Student: The target is cardiac-type-like myosin-binding protein C from Laurasiatheria.

Target sequence: MGKPRAPTTSIGPSVSAFSKKPRSAEVAAGSPAVFEAETERAGVKVRWQRGGNDISAGDKFGLAAEGTRHTLTVRDVSPADQGSYAVIAGSSKVKFDLKVIEAGKALVSLP

Starting minibinder: NEIIDMMQRETERMKETTIRIVEEIGRARGASEKEIDYYVNKVIDFFADIDEAFDKLKELLAQ

Backbone model:
Amino acid sequence: MGKPRAPTTSIGPSVSAFSKKPRSAEVAAGSPAVFEAETERAGVKVRWQRGGNDISAGDKFGLAAEGTRHTLTVRDVSPADQGSYAVIAGSSKVKFDLKVIEAGKALVSLP
Amino acid sequence: NEIIDMMQRETERMKETTIRIVEEIGRARGASEKEIDYYVNKVIDFFADIDEAFDKLKELLAQ
């Protein structure tokens, strides 16, 4: 019956690492798509994913981190860029979608 | 949306507890860290789907 006593230190609050979540977007082909997240603290590293695979910066994808602000830019979107994306910090993961609209259709939809 | 915000916070607590349990069971069974990480990521992904559903519900109710 000698059950070990539980640790007296409380577990920290169960809070998402993100104070601002990226939102799903609908973007005209040929335009950039920009997704922004904010973390509760500066210096937090994030990973961006497309379809479960980590995104690396390059000609297609821009990654920026400035204080608490983290940005994914998808340049010159095409139908191939449409799909599921995510941003991850530690055990916090936020899913969002990019939908790509034909450029002519987007012009009709906007004033 | 105060109630939905509260539910999302409780869901976050459930996620963290579930991760700890997966890690504890995995270590007790002698699973590799790679195997444990695989299941931890499955838990994270599952709770991300739930969180997304709550966000969409908040959007719907704001209309």

Tutor: However believable they seem, all the structures and binding effects here are computed, not measured.

Student: What happens with arginine in place of Glu12, which sits in the binder's first helix against the target's Ser14 and Ser16?

Tutor: Predicted binding is much weaker, and no reliable complex emerges. A longer, positive side chain may be unwelcome beside this loop. Any mutant that loses is dropped, so the starting design remains the incumbent.

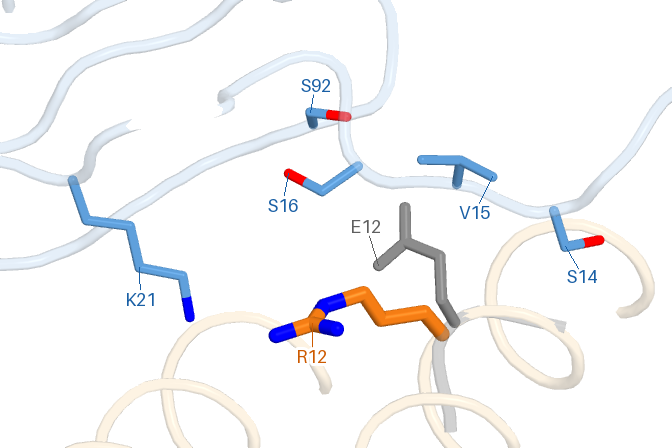
Arginine in place of Glu12, overlaid on the incumbent's pose near target Ser14 and Ser16, with the old side chain gray, the new one orange and target residues blue. The close-ups each come from a single predicted structure, whose polar contacts are dashed; some don't hold up in repeat predictions, and the text doesn't count them.

Student: And methionine in place of Ile44? That second-helix residue rests against the target's Ser91 and Lys93.

Tutor: This mutant is predicted to bind far more weakly and cannot be placed with confidence. Methionine is also hydrophobic, but perhaps lacks the compact, branched shape this spot suits.

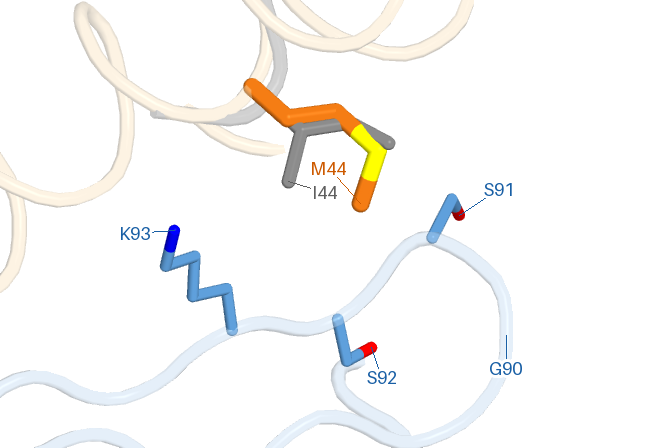
Methionine in place of Ile44, overlaid on the incumbent's pose near target Ser91 and Lys93.

Student: Ala48, a turn further along, lies against the target's Lys93 and Lys95. What about aspartate in its place?

Tutor: Predicted binding weakens sharply, leaving no trustworthy arrangement. An acid near two lysines sounds attractive, but there may be room for little more than a methyl group.

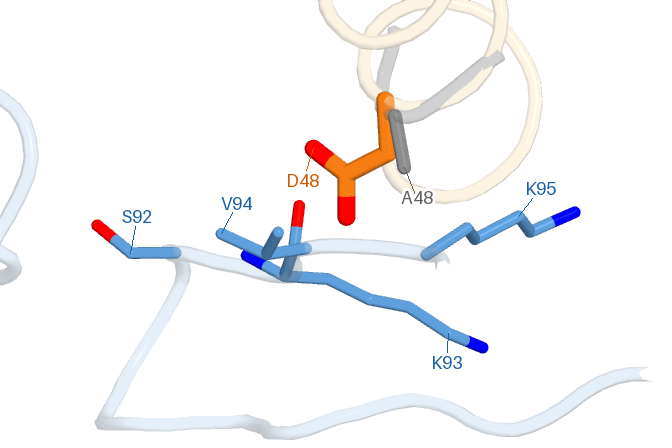
Aspartate in place of Ala48, overlaid on the incumbent's pose near target Lys93 and Lys95.

Student: What about leucine in place of both Gly26, which has no stable target contact, and Ile44, beside target Ser91 and Lys93?

Tutor: Predicted binding is weaker. Leu26 makes no lasting contact, while Leu44 keeps the same neighbours. The binder moves, gaining a salt bridge from its Asp37 to target Arg47 and a hydrogen bond from its Asn41 to target Lys93. These gains leave the loss unexplained, and neither change can be singled out.

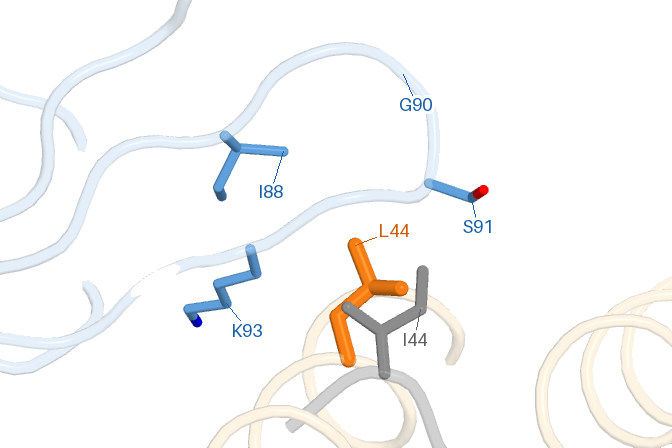
Leucine in place of Ile44, near target Ile88, Ser91 and Lys93.

Student: How about glutamate in place of Ala48, with isoleucine in place of Asp49? The alanine touches target Lys93 and Lys95, and the aspartate forms a salt bridge with Lys95.

Tutor: The pair gives much weaker predicted binding. The binder is displaced, Glu48 only grazes target Val94 and Lys95, and Ile49 has no consistent partner. Crowding at 48 and the missing charge at 49 could both contribute.

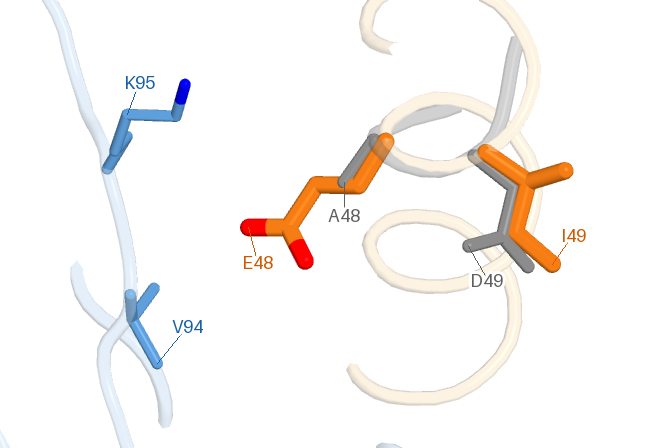
Glutamate and isoleucine in place of Ala48 and Asp49, with the old binder overlaid on the new pose near target Val94 and Lys95.

Student: Take glutamate in place of Asp45 and arginine in place of Glu52. Asp45 pairs with target Lys93 and Lys95, while Glu52 touches Lys95 and lies near target Asp97.

Tutor: Predicted binding is far weaker, with no dependable pose. The longer acid might misalign the salt bridges, or arginine might repel Lys95. This mutant cannot separate the two.

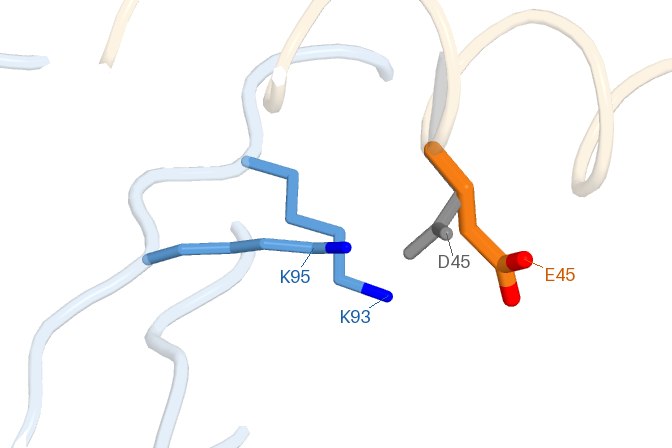
Glutamate in place of Asp45, overlaid on the incumbent's pose near target Lys93 and Lys95.

Student: And glutamine in place of Glu52, that same acid beside target Lys95 and Asp97?

Tutor: Predicted binding is stronger, and this mutant becomes the incumbent. The binder adjusts its position, with Gln52 still against Lys95 and now hydrogen-bonded to Asp97. The amide probably helps by removing repulsion between two acids and supplying a donor at the same reach.

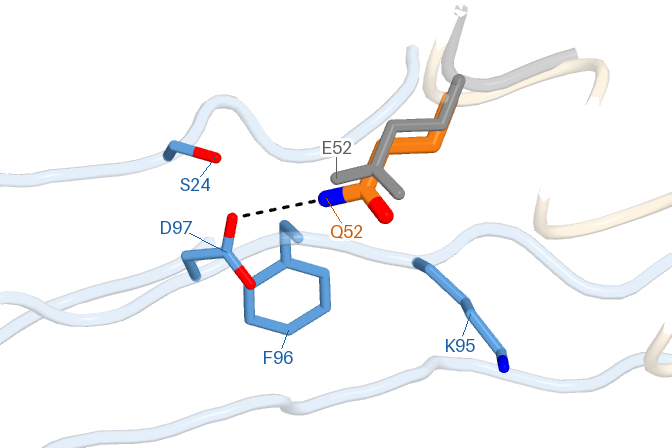
Glutamine in place of Glu52, near target Lys95, Phe96 and Asp97.

Student: What about alanine in place of Thr11 and isoleucine in place of Thr18? Neither first-helix threonine contacts the target steadily.

Tutor: Together they strengthen predicted binding, so both join Gln52 in the incumbent. Neither new residue engages the target, though binder Glu12 regains contact with target Ser16. Alanine favors helices and isoleucine might improve internal packing, but the contacts reveal neither the cause nor which change matters.

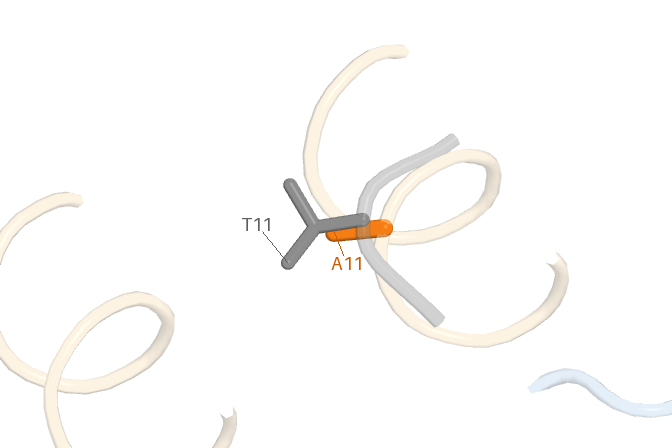
Alanine in place of Thr11, with no target residue near enough to draw.

Student: In this incumbent, Glu16 hydrogen-bonds to target Ser91, and Ala48 still meets target Lys93 and Lys95. Suppose we put asparagine in place of Glu16 and leucine in place of Ala48?

Tutor: Binding is predicted to be much weaker, and the placement becomes uncertain. Asparagine may fall short of Ser91. Leucine may crowd the lysines, which would fit the other larger residues tried at 48.

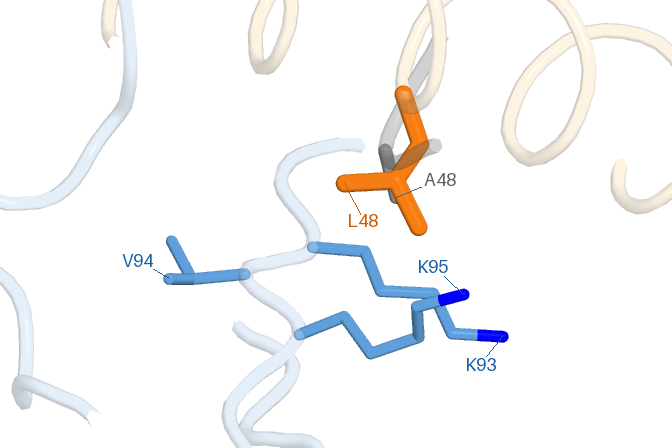
Leucine in place of Ala48, near target Lys93, Val94 and Lys95.

Student: And aspartate in place of Glu12, with leucine in place of Glu16? Glu12 now touches target Val15 and Ser16, and Glu16 bonds to target Ser91.

Tutor: Again, predicted binding is far weaker. The binder docks differently, with Asp12 near the like-charged target Asp97 and Leu16 just brushing target Ser24. Lost reach at 12 or lost hydrogen bonding at 16 may unseat the first helix.

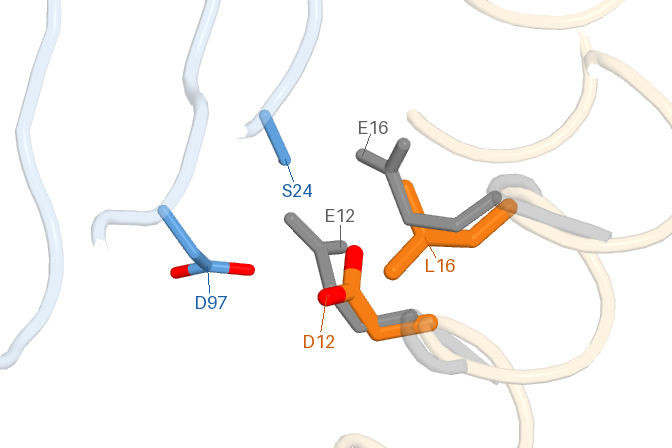
Aspartate and leucine in place of Glu12 and Glu16, with the old binder overlaid on the new pose near target Ser24 and Asp97.

Student: What of arginine in place of Glu23, which has no regular target partner, and asparagine in place of Gln52, which touches target Lys95 and bonds to Asp97?

Tutor: Predicted binding weakens greatly, and no convincing complex forms. The shorter amide may not reach Asp97, though the charge reversal at 23 could also matter.

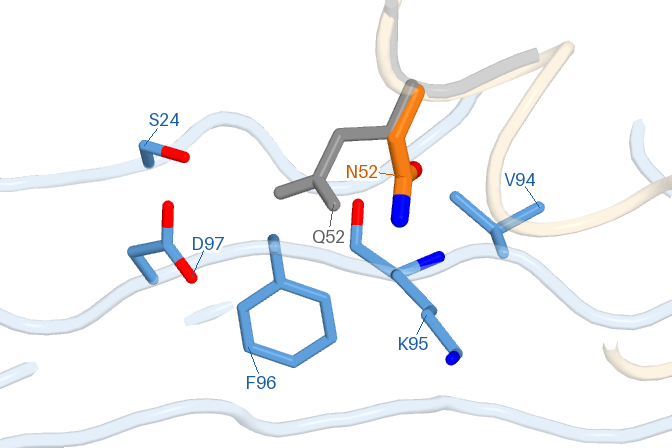
Asparagine in place of Gln52, overlaid on the incumbent's pose near target Lys95 and Asp97.

Student: The binder's Ile19 only skims target Ser91. What does alanine in its place do?

Tutor: It makes predicted binding weaker. That light contact disappears and the binder repositions. Isoleucine's bulk may support the edge of the interface or the packing between the helices.

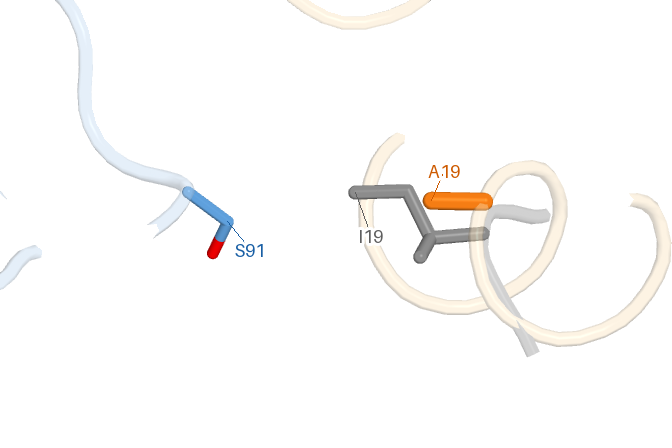
Alanine in place of Ile19, near target Ser91.

Student: How about glutamate in place of Asp51, which forms a salt bridge with target Lys21?

Tutor: Predicted binding is much weaker. The bridge survives, but the binder moves, separating its Glu12 from target Ser16 and breaking its Glu16 bond to target Ser91. Accommodating one extra methylene apparently costs contacts on the other helix.

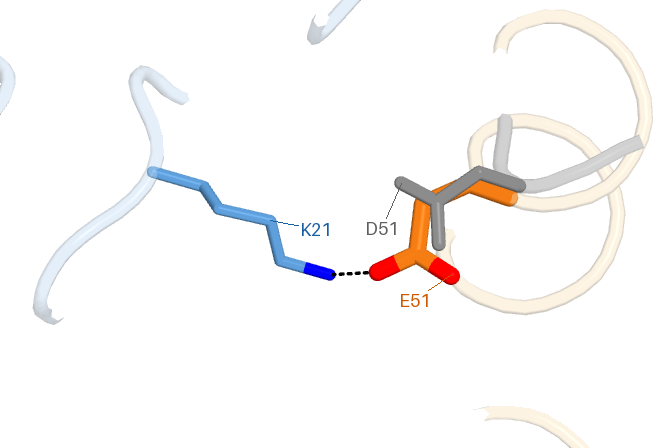
Glutamate in place of Asp51, near target Lys21.

Student: And glutamate in place of Asp45 on its own, at the bridges to target Lys93 and Lys95?

Tutor: That single change makes predicted binding far weaker, with no credible docking. The charge is unchanged, so side-chain length probably matters. It might also have sufficed to spoil the earlier pairing with Arg52.

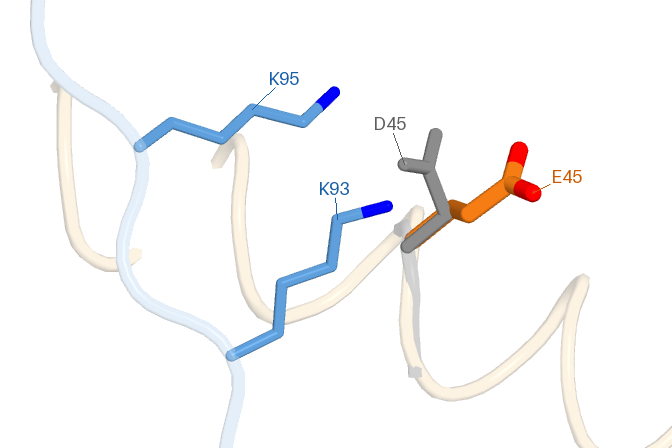
Glutamate in place of Asp45, overlaid on the incumbent's pose near target Lys93 and Lys95.

Student: Consider threonine in place of Lys15, which hydrogen-bonds to the backbone of target Ser91, and glutamate in place of Asp49, which pairs with target Lys95.

Tutor: Much weaker binding is predicted. In an altered pose, Thr15 hardly reaches Ser91. Glu49 keeps its bridge, but binder Asp45 loses its own to Lys95. Either the shortened donor or the lengthened acid could be responsible.

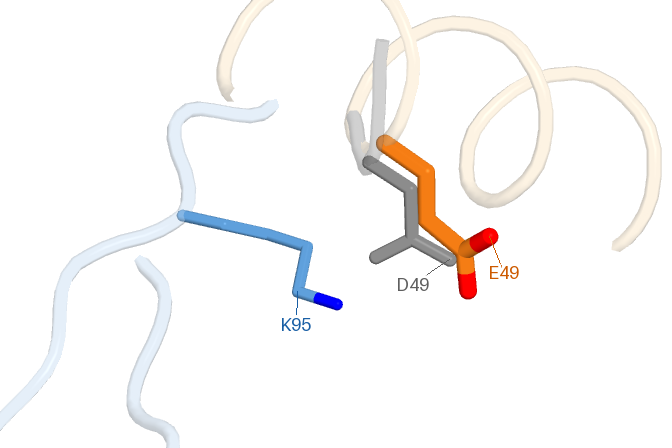
Glutamate in place of Asp49, near target Lys95.

Student: What about leucine in place of Ile44 alone, against target Ser91 and Lys93?

Tutor: Predicted binding falls steeply, and the complex is poorly defined. Leucine is the same size, so, taken with methionine, this suggests that isoleucine's branch near the backbone matters. The earlier mutant with Leu44 lost less, but it carried Leu26 and came from a different incumbent.

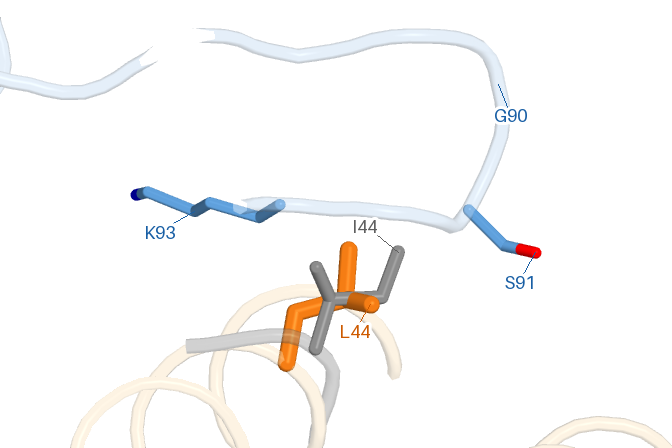
Leucine in place of Ile44, overlaid on the incumbent's pose near target Ser91 and Lys93.

Student: And serine in place of Asp49, with arginine in place of Lys56? The old residues form salt bridges with target Lys95 and Asp97, respectively.

Tutor: The prediction is for far weaker binding, without a settled pose. Serine gives up the charge facing Lys95, and arginine keeps its charge but alters the geometry. Either could hurt.

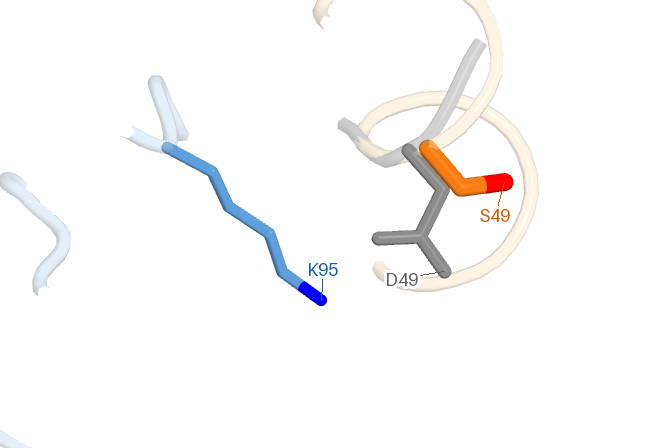
Serine in place of Asp49, overlaid on the incumbent's pose near target Lys95.

Student: What happens with asparagine in place of Lys56, the second-helix partner of target Asp97?

Tutor: Predicted binding is much weaker. Asn56 makes no persistent target contact, and the binder sits differently. A short, neutral side chain presumably cannot replace lysine's reach and charge.

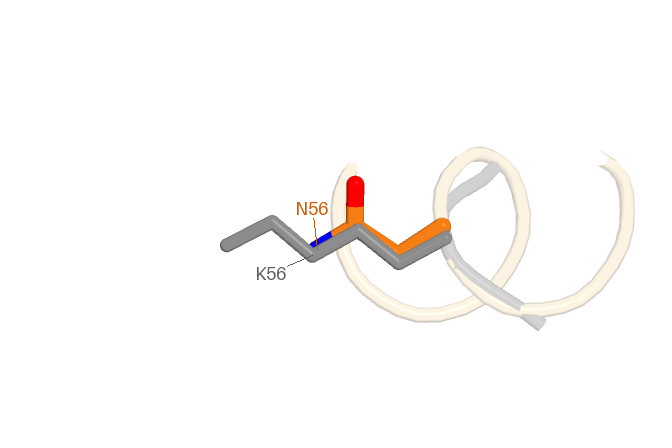
Asparagine in place of Lys56, with the old binder overlaid on the new pose and no target residue near enough to draw.

Student: Which design is best overall?

Tutor: The incumbent carrying Ala11, Ile18 and Gln52. Its predicted binding is much stronger than the starting design's, and its interface is modelled with confidence.

Final sequence: NEIIDMMQREAERMKETIIRIVEEIGRARGASEKEIDYYVNKVIDFFADIDQAFDKLKELLAQ

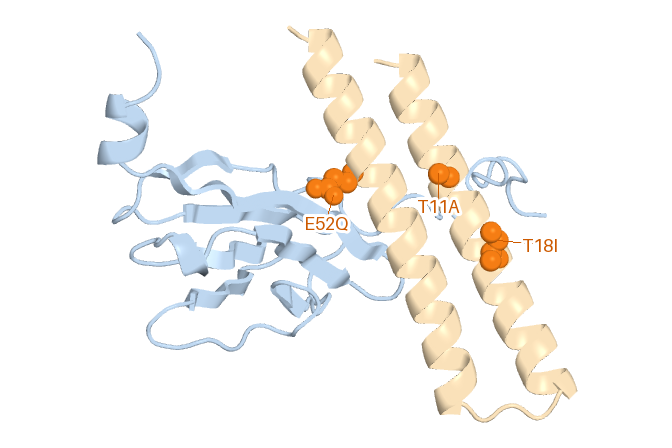
The whole final complex, with the target pale blue, the binder pale orange and side chains that differ from the start as orange spheres.

Student: So what does this target want from a binder?

Tutor: The predictions favor a second helix closely matched to the target strand bearing Lys93, Lys95 and Asp97. On the binder, that means branched Ile44, small Ala48, and short acids at 45 and 49 for the lysines. Neutral Gln52 and positive Lys56 meet target Asp97, while Asp51 and Asp55 pair with target Lys21.

In the first helix, the predictions favor Glu12 against target Val15 and Ser16, long polar Lys15 and Glu16 reaching target Ser91, and some bulk at 19. Binder Arg9 also touches Val15. Positions 9 and 55 are untested, and 11, 15, 16, 18, 48 and 49 are judged partly or wholly from paired changes.

The models argue against larger residues at 48, an acid at 52, and assuming that similar residues are interchangeable. Even glutamate for aspartate at 45 or 51, or leucine for isoleucine at 44, greatly weakens predicted binding.